A lone tryptophan sits on a helix of the Bacillus phosphocarrier protein HPr, in a hydrophobic patch bordered by acidic residues. This surface is the target, and the binder is a nanobody.

Target: MRIEKNLIVTRKDGIYARPASEIVDGLKDYSCSVEFIFNDKKINAKSILQLMGLAVKRGAEIHVILDGEDADDALVFMQWFFK

Starting binder: QVQLQESGGGLVQPGGSLRLSCAASGFISSSSFMNWVRQAPGEGREWVSSISGRTGRTYYADSVKGRFTIARDNVKNTLYLLMDSLKSDDTAVYYCARGSPNLYSDDPGFESWGQGTQVTVSS

In silico complex, binder last:
């Protein structure tokens, strides 16, 4: 199952060390691959170093690609996190 | 062929508590989300809470967070919504629904819906 969605990073201060750690920790529950695209960079959202290197600020729109049998479950987590 | 039946609604005073139940008949995959959605008179549907069958993670709308608790009993095939500190704004018909929620949309593209149970919060 492959899902692509645009999500807006709202109600949180960008993706800094603490939000990046929380994303990685939450995504450990899912077997699907999760990639973020921002400013023409595609990164593995399960990697804290790659997430922090993306430098996403509050209010930014990111493109999320999820691929695996639990992609729908992981999407709900990401939506909740960025809402 | 999943059929859902809610119960436990009623009239309660502000500050009161209720427990809603949703009995499911038929097969429900353990990976499926179960959801509570409510609709006040003359209003659109409002997502309330979801629980993942895969991870057990729970999700709440900001309007109910800290007051409502979603729980699932896989043995009884039953979904619950424990509602505390009820307010007049919580007055609505409450539906349980099966399927993945979309938290960025009010589109209730759920696969199955119950008939609803009325909750009325009035002094």
């Amino acid at each position: 199952m492959r899902i692509e969605k645009n999500l807006i990073v709202t109600r949180k201060d960008g993706i800094y060390a603490r939000p990046a750690s929380e994303i990685v920790d939450g995504l450990k529950d899912y077997s699907c691959s999760v990639e973020f695209i921002f400013n023409d960079k595609k990164i593995n959202a399960k990697s804290i170093l790659q997430l922090m290197g993306l430098a996403v600020k509050r209010g930014a729109e990111i493109h999320v690609i999820l691929d695996g049998e639990d992609a729908d479950d992981a999407l709900v987590f990401m939506q909740w996190f960025f809402k | 062929q999943v059929q859902l039946q809610e119960s436990g609604g009623g009239l309660v005073q502000p500050g009161g508590s209720l427990r809603l139940s949703c009995a499911a008949s038929g097969f429900i995959s353990s990976s499926s989300f179960m959801n509570w959605v409510r609709q006040a008179p003359g209003e659109g549907r409002e997502w309330v809470s979801s629980i993942s069958g895969r991870t057990g993670r729970t999700y709440y709308a900001d309007s109910v967070k800290g007051r409502f608790t979603i729980a699932r009993d896989n043995v009884k095939n039953t979904l619950y919504l424990l509602m505390d500190s009820l307010k007049s704004d919580d007055t609505a018909v409450y539906y349980c629904a099966r399927g993945s929620p979309n938290l960025y949309s009010d589109d209730p593209g759920f696969e199955s819906w119950g008939q609803g149970t009325q909750v009325t919060v009035s002094s």

All structures and outcomes here are computed predictions rather than measurements. Numbering runs sequentially along each chain, without an antibody scheme.

Initially, binder Y59 and L103 cover the patch around target V76 and W80, while CDR2 arginines pair with target D29 and D73. Each candidate makes swaps in the incumbent, the best binder so far.

## Candidate 1

If S52G+Y59F+Y104Q were made, binding would probably improve. Binder G52 gives up a hydrogen bond to target D73, while F59 keeps tyrosine's hydrophobic contacts. Binder Q104 hydrogen-bonds to the target backbone at F82 as well as I8. No swap can be credited alone, and all three enter the incumbent.

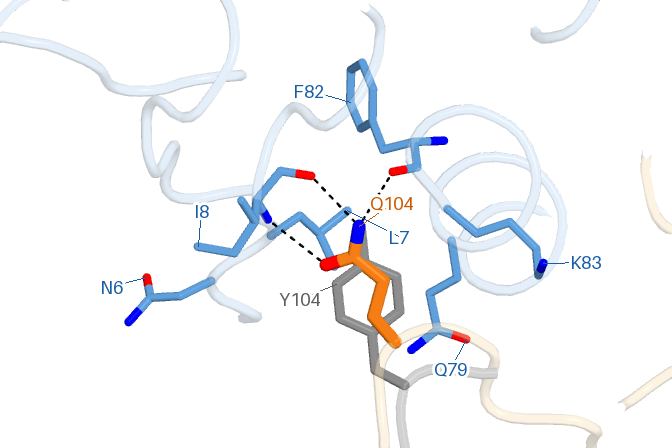
Y104Q, with the old side chain gray, the new orange, and target residues including I8 and F82 blue. These views use one predicted model apiece and draw its polar contacts as dashes; the description keeps to bonds found in a majority of the models.

## Candidate 2

The modelled F33W+R57F variant is seemingly a far weaker binder. Binder W33 still meets target V76, but F57 merely rests against target Y30 and D73. Losing arginine's polar bonds to target G26, D29 and Y30 may be the cost.

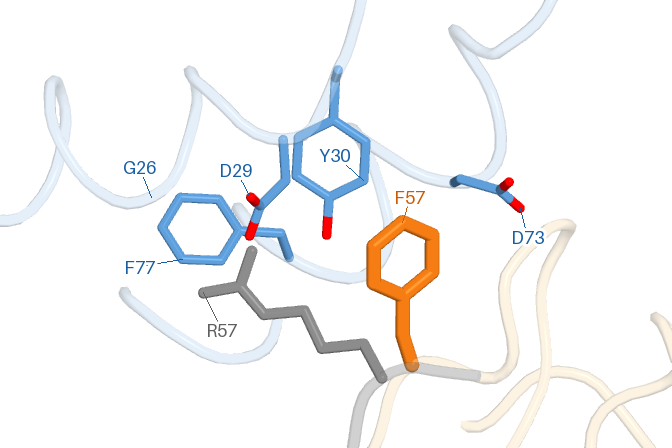
R57F beside target G26, D29, Y30 and D73.

## Candidate 3

R57M+L103N modifies the binder, and its predicted affinity falls sharply. No reliable pose emerges. Methionine cannot reproduce arginine's polar bonds, and asparagine presumably suits target W80 less well than leucine does.

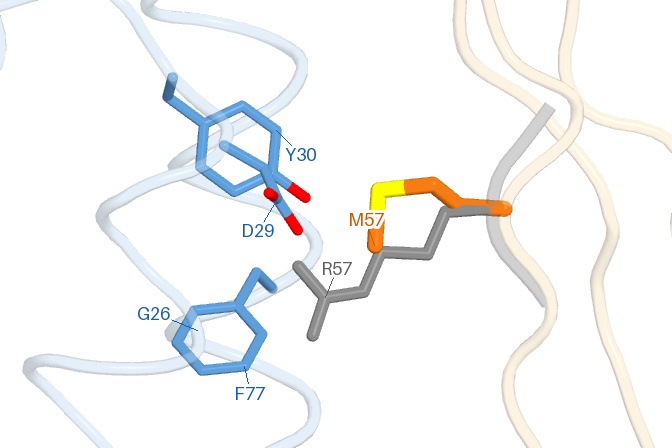
R57M overlaid on the incumbent's pose, near target D29 and Y30.

## Candidate 4

Given R57E+F59H, expected binding is greatly diminished, and the pose is uncertain. Glutamate might repel target D29, while histidine brings polarity to the hydrophobic patch.

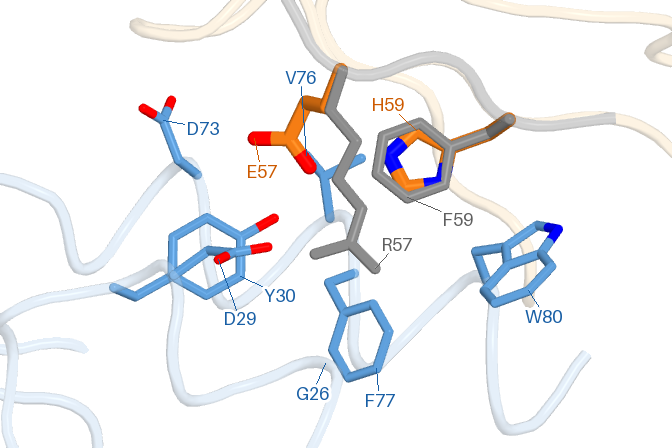
R57E+F59H overlaid on the incumbent's pose, near target D29, F77 and W80.

## Candidate 5

With R54Y+F59V+L103Y, binding would probably be badly compromised. Without a dependable pose, we can only suspect the loss of binder R54's salt bridges to target D72 and D73, or a poorer fit around target W80.

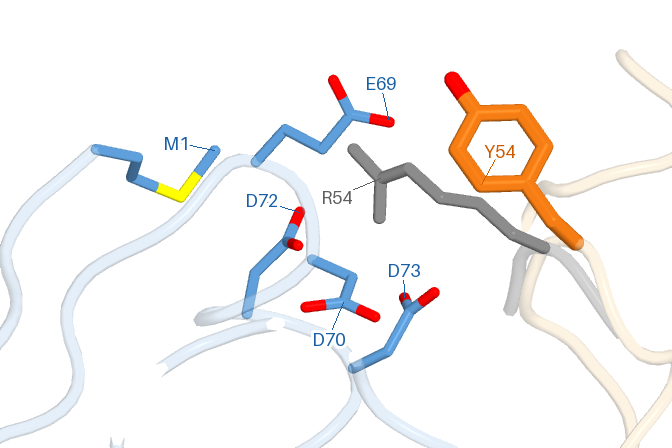
R54Y overlaid on the incumbent's pose, near target D72 and D73.

## Candidate 6

The F33Q+F59Y+Q104S variant models as a much weaker binder, with no settled placement. Both binder phenylalanines touching target V76 become more polar, and serine may be too short for glutamine's bonds to the target backbone.

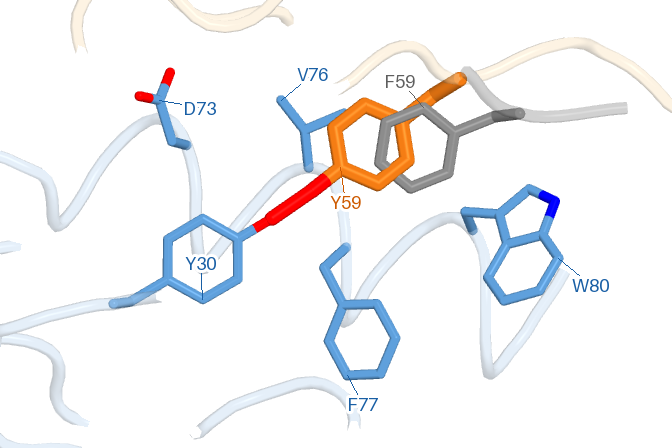
F59Y beside target V76, F77 and W80.

## Candidate 7

Through F33L+G53A+S100D, predicted affinity drops steeply. The original residues lie by target V76 and D73, but their replacements cannot be placed reliably. An added carboxylate plausibly suits neither a hydrophobic nor an acidic neighbour.

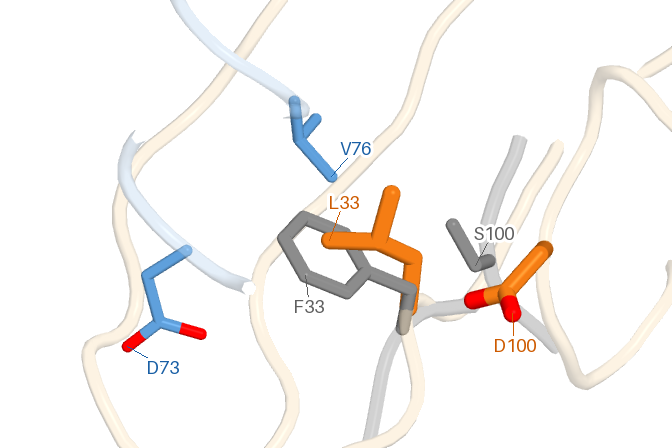
F33L+S100D overlaid on the incumbent's pose, near target D73 and V76.

## Candidate 8

Given F59Y+P101G, the model expects much poorer binding. Binder Y59 retains phenylalanine's partners, but G101 loses proline's contact with target V76 and only grazes Q79. Glycine may also loosen CDR3.

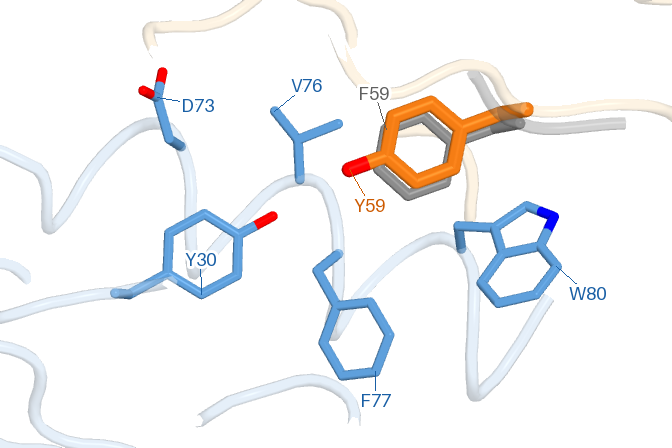
F59Y against target V76, F77 and W80.

## Candidate 9

If F33P+S100I were made, binding would probably strengthen. Where serine only brushes target V76, binder I100 lies against target D72, L75 and V76. Binder P33 keeps target V76 and adds D72. Broader nonpolar contact may outweigh the loss of binder R54's salt bridges to target D72 and D73. Both swaps join the incumbent.

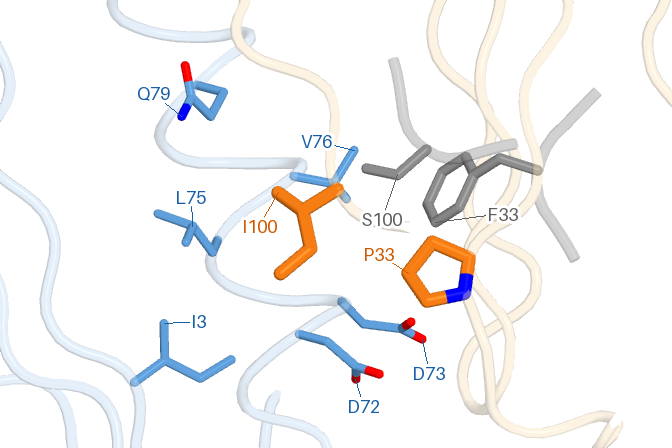
F33P+S100I beside target D72, L75 and V76.

## Candidate 10

Modelled with the target, G52R+T55R+Q104F appears far weaker and finds no trustworthy pose. The arginines may crowd target D73, where binder T55 forms hydrogen bonds, and phenylalanine lacks the amide that glutamine offers the target backbone.

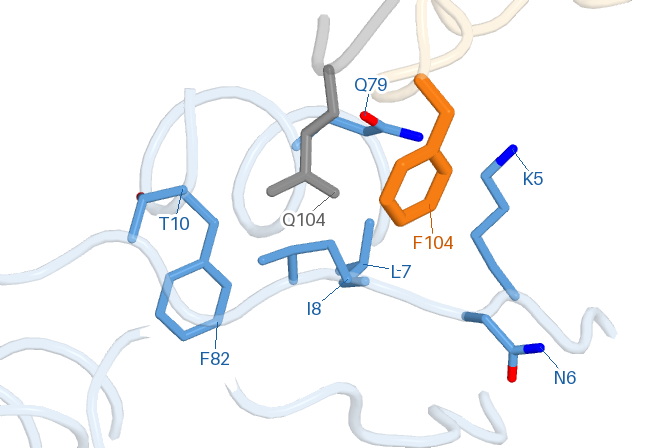
Q104F overlaid on the incumbent's pose, near target L7, I8 and F82.

## Candidate 11

With G56I+F59N, computed affinity falls. Binder N59 keeps target W80 but loses V76 and F77, suggesting that a small polar group covers the patch poorly. Binder I56 makes no lasting contact.

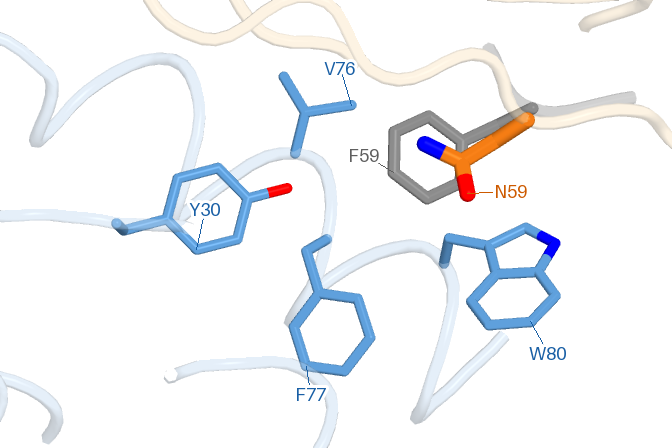
F59N beside target V76, F77 and W80.

## Candidate 12

Given S29F+G53N, expected binding is essentially unaltered, so the incumbent stays. Binder position 29 remains off the interface. Binder N53 gains a hydrogen bond to target D72 as binder T55 loses one to D73, perhaps an even trade.

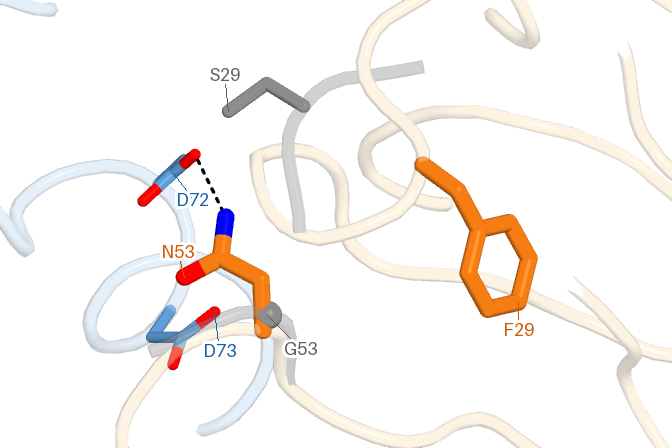
S29F+G53N, shown with target D72 and D73.

## Candidate 13

If R57N+D107N were made, binding would probably be little changed. In this incumbent, binder R57 contacts target F77 and the G26 backbone. Asparagine instead hydrogen-bonds to target D29 and Y30, apparently an adequate substitute. Binder position 107 has no steady partner either way, and neither swap is kept.

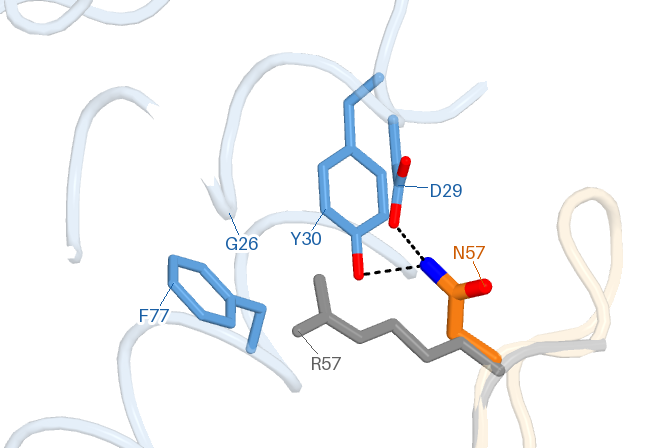
R57N among target G26, D29, Y30 and F77.

## Candidate 14

The modelled P101D+Q104F variant seems a weaker binder. Binder D101 exchanges contact with target V76 for a salt bridge to K5. Binder F104 shifts to target Q79, W80 and K83, abandoning the backbone bonds at I8 and F82. The gains apparently fail to cover the losses.

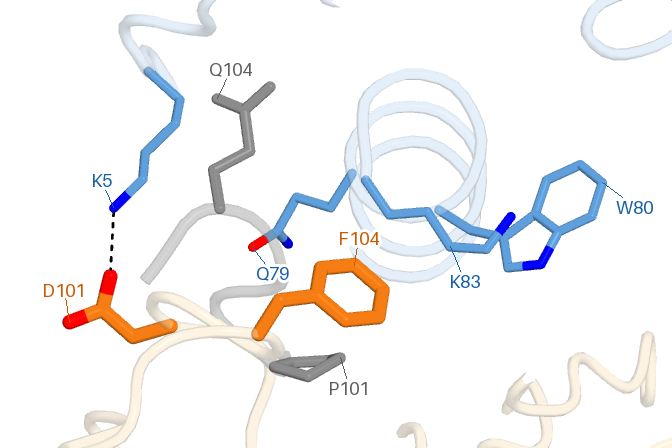
P101D+Q104F near target K5, Q79, W80 and K83, with the old binder overlaid on the new pose.

## Candidate 15

G52H+N102H alters the binder, and predicted affinity plunges. Binder H52 gains contacts with target Y30, D73 and V76, yet binder T55 loses its hydrogen bonds to D73, suggesting that added bulk displaces the loop. Binder position 102 remains marginal.

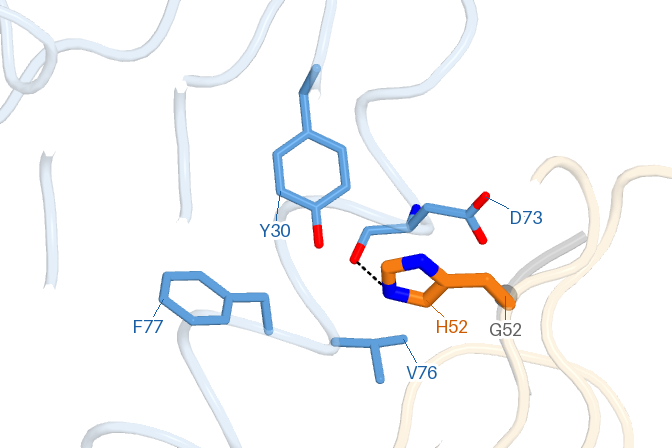
G52H beside target Y30, D73 and V76.

## Candidate 16

Given F59I+Q104Y, the model expects greatly reduced binding. Binder I59 no longer reaches target F77. Binder Y104 touches more of the target helix but forfeits the hydrogen bond to its F82 backbone. Either loss could contribute.

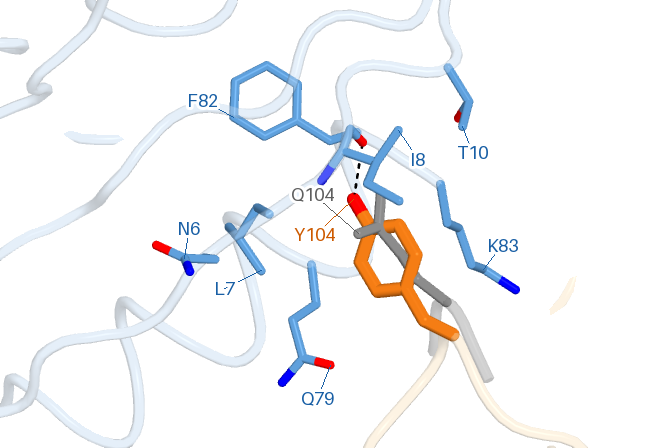
Q104Y beside target I8, Q79, F82 and K83.

## Candidate 17

With G56Y+F59I, binding would probably be compromised. Binder Y56, like glycine, only skims target D73. Binder I59 again misses target F77, suggesting that a branched chain cannot span the patch as the ring does.

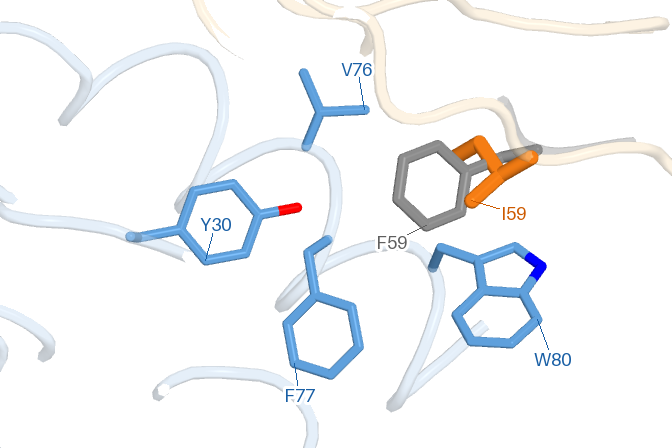
F59I beside target V76, F77 and W80.

## Candidate 18

The G52S+F59Y variant, which restores two starting residues, models as far weaker. Binder Y59 keeps the same partners, so its contacts explain little. Binder S52 presses on target D73 while binder T55 loses its hold there, again suggesting crowding.

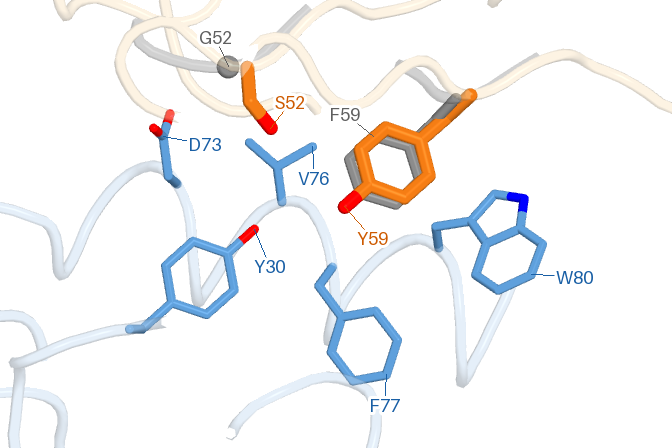
G52S+F59Y near target D73, V76, F77 and W80.

## The resulting design

The best design is candidate 9, carrying F33P+S52G+Y59F+S100I+Y104Q. It is predicted to bind far better than the start, with a confidently modelled interface.

Final binder: QVQLQESGGGLVQPGGSLRLSCAASGFISSSSPMNWVRQAPGEGREWVSSIGGRTGRTFYADSVKGRFTIARDNVKNTLYLLMDSLKSDDTAVYYCARGIPNLQSDDPGFESWGQGTQVTVSS

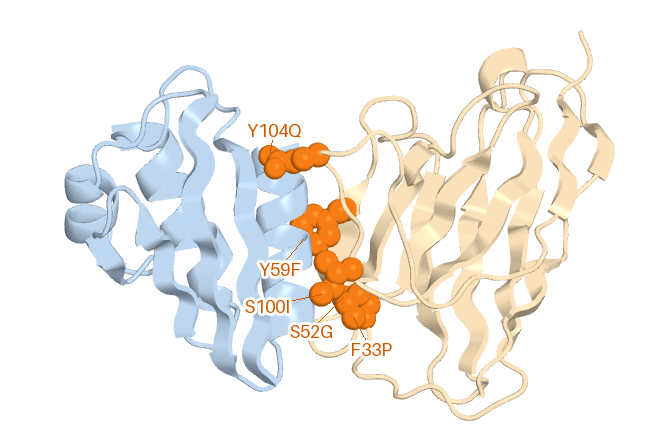
The final complex, with the target pale blue, the binder pale orange and changed side chains as orange spheres.

## What this target wants

The predictions favor nonpolar cover for the target helix: binder F59 across target V76, F77 and W80, binder P33, I100 and P101 around V76, and binder W47 and L103 against W80. Every candidate replacing F59 fares worse, though always alongside other swaps.

At the edges, they favor hydrogen bonding. Binder Q104 reaches the target backbone at I8 and F82, and glycine at binder position 52 seems to leave room for residues 53 to 55 to grip target D73. Binder position 57 appears to need a hydrogen-bond donor, such as arginine or asparagine.

The same predictions argue against binder swaps that add bulk at 52, shrink or add polarity to 59, make 57 hydrophobic or acidic, put acids at 100 or 101, or put an aromatic ring at 104. Because the swaps come in groups, each of these preferences remains an inference.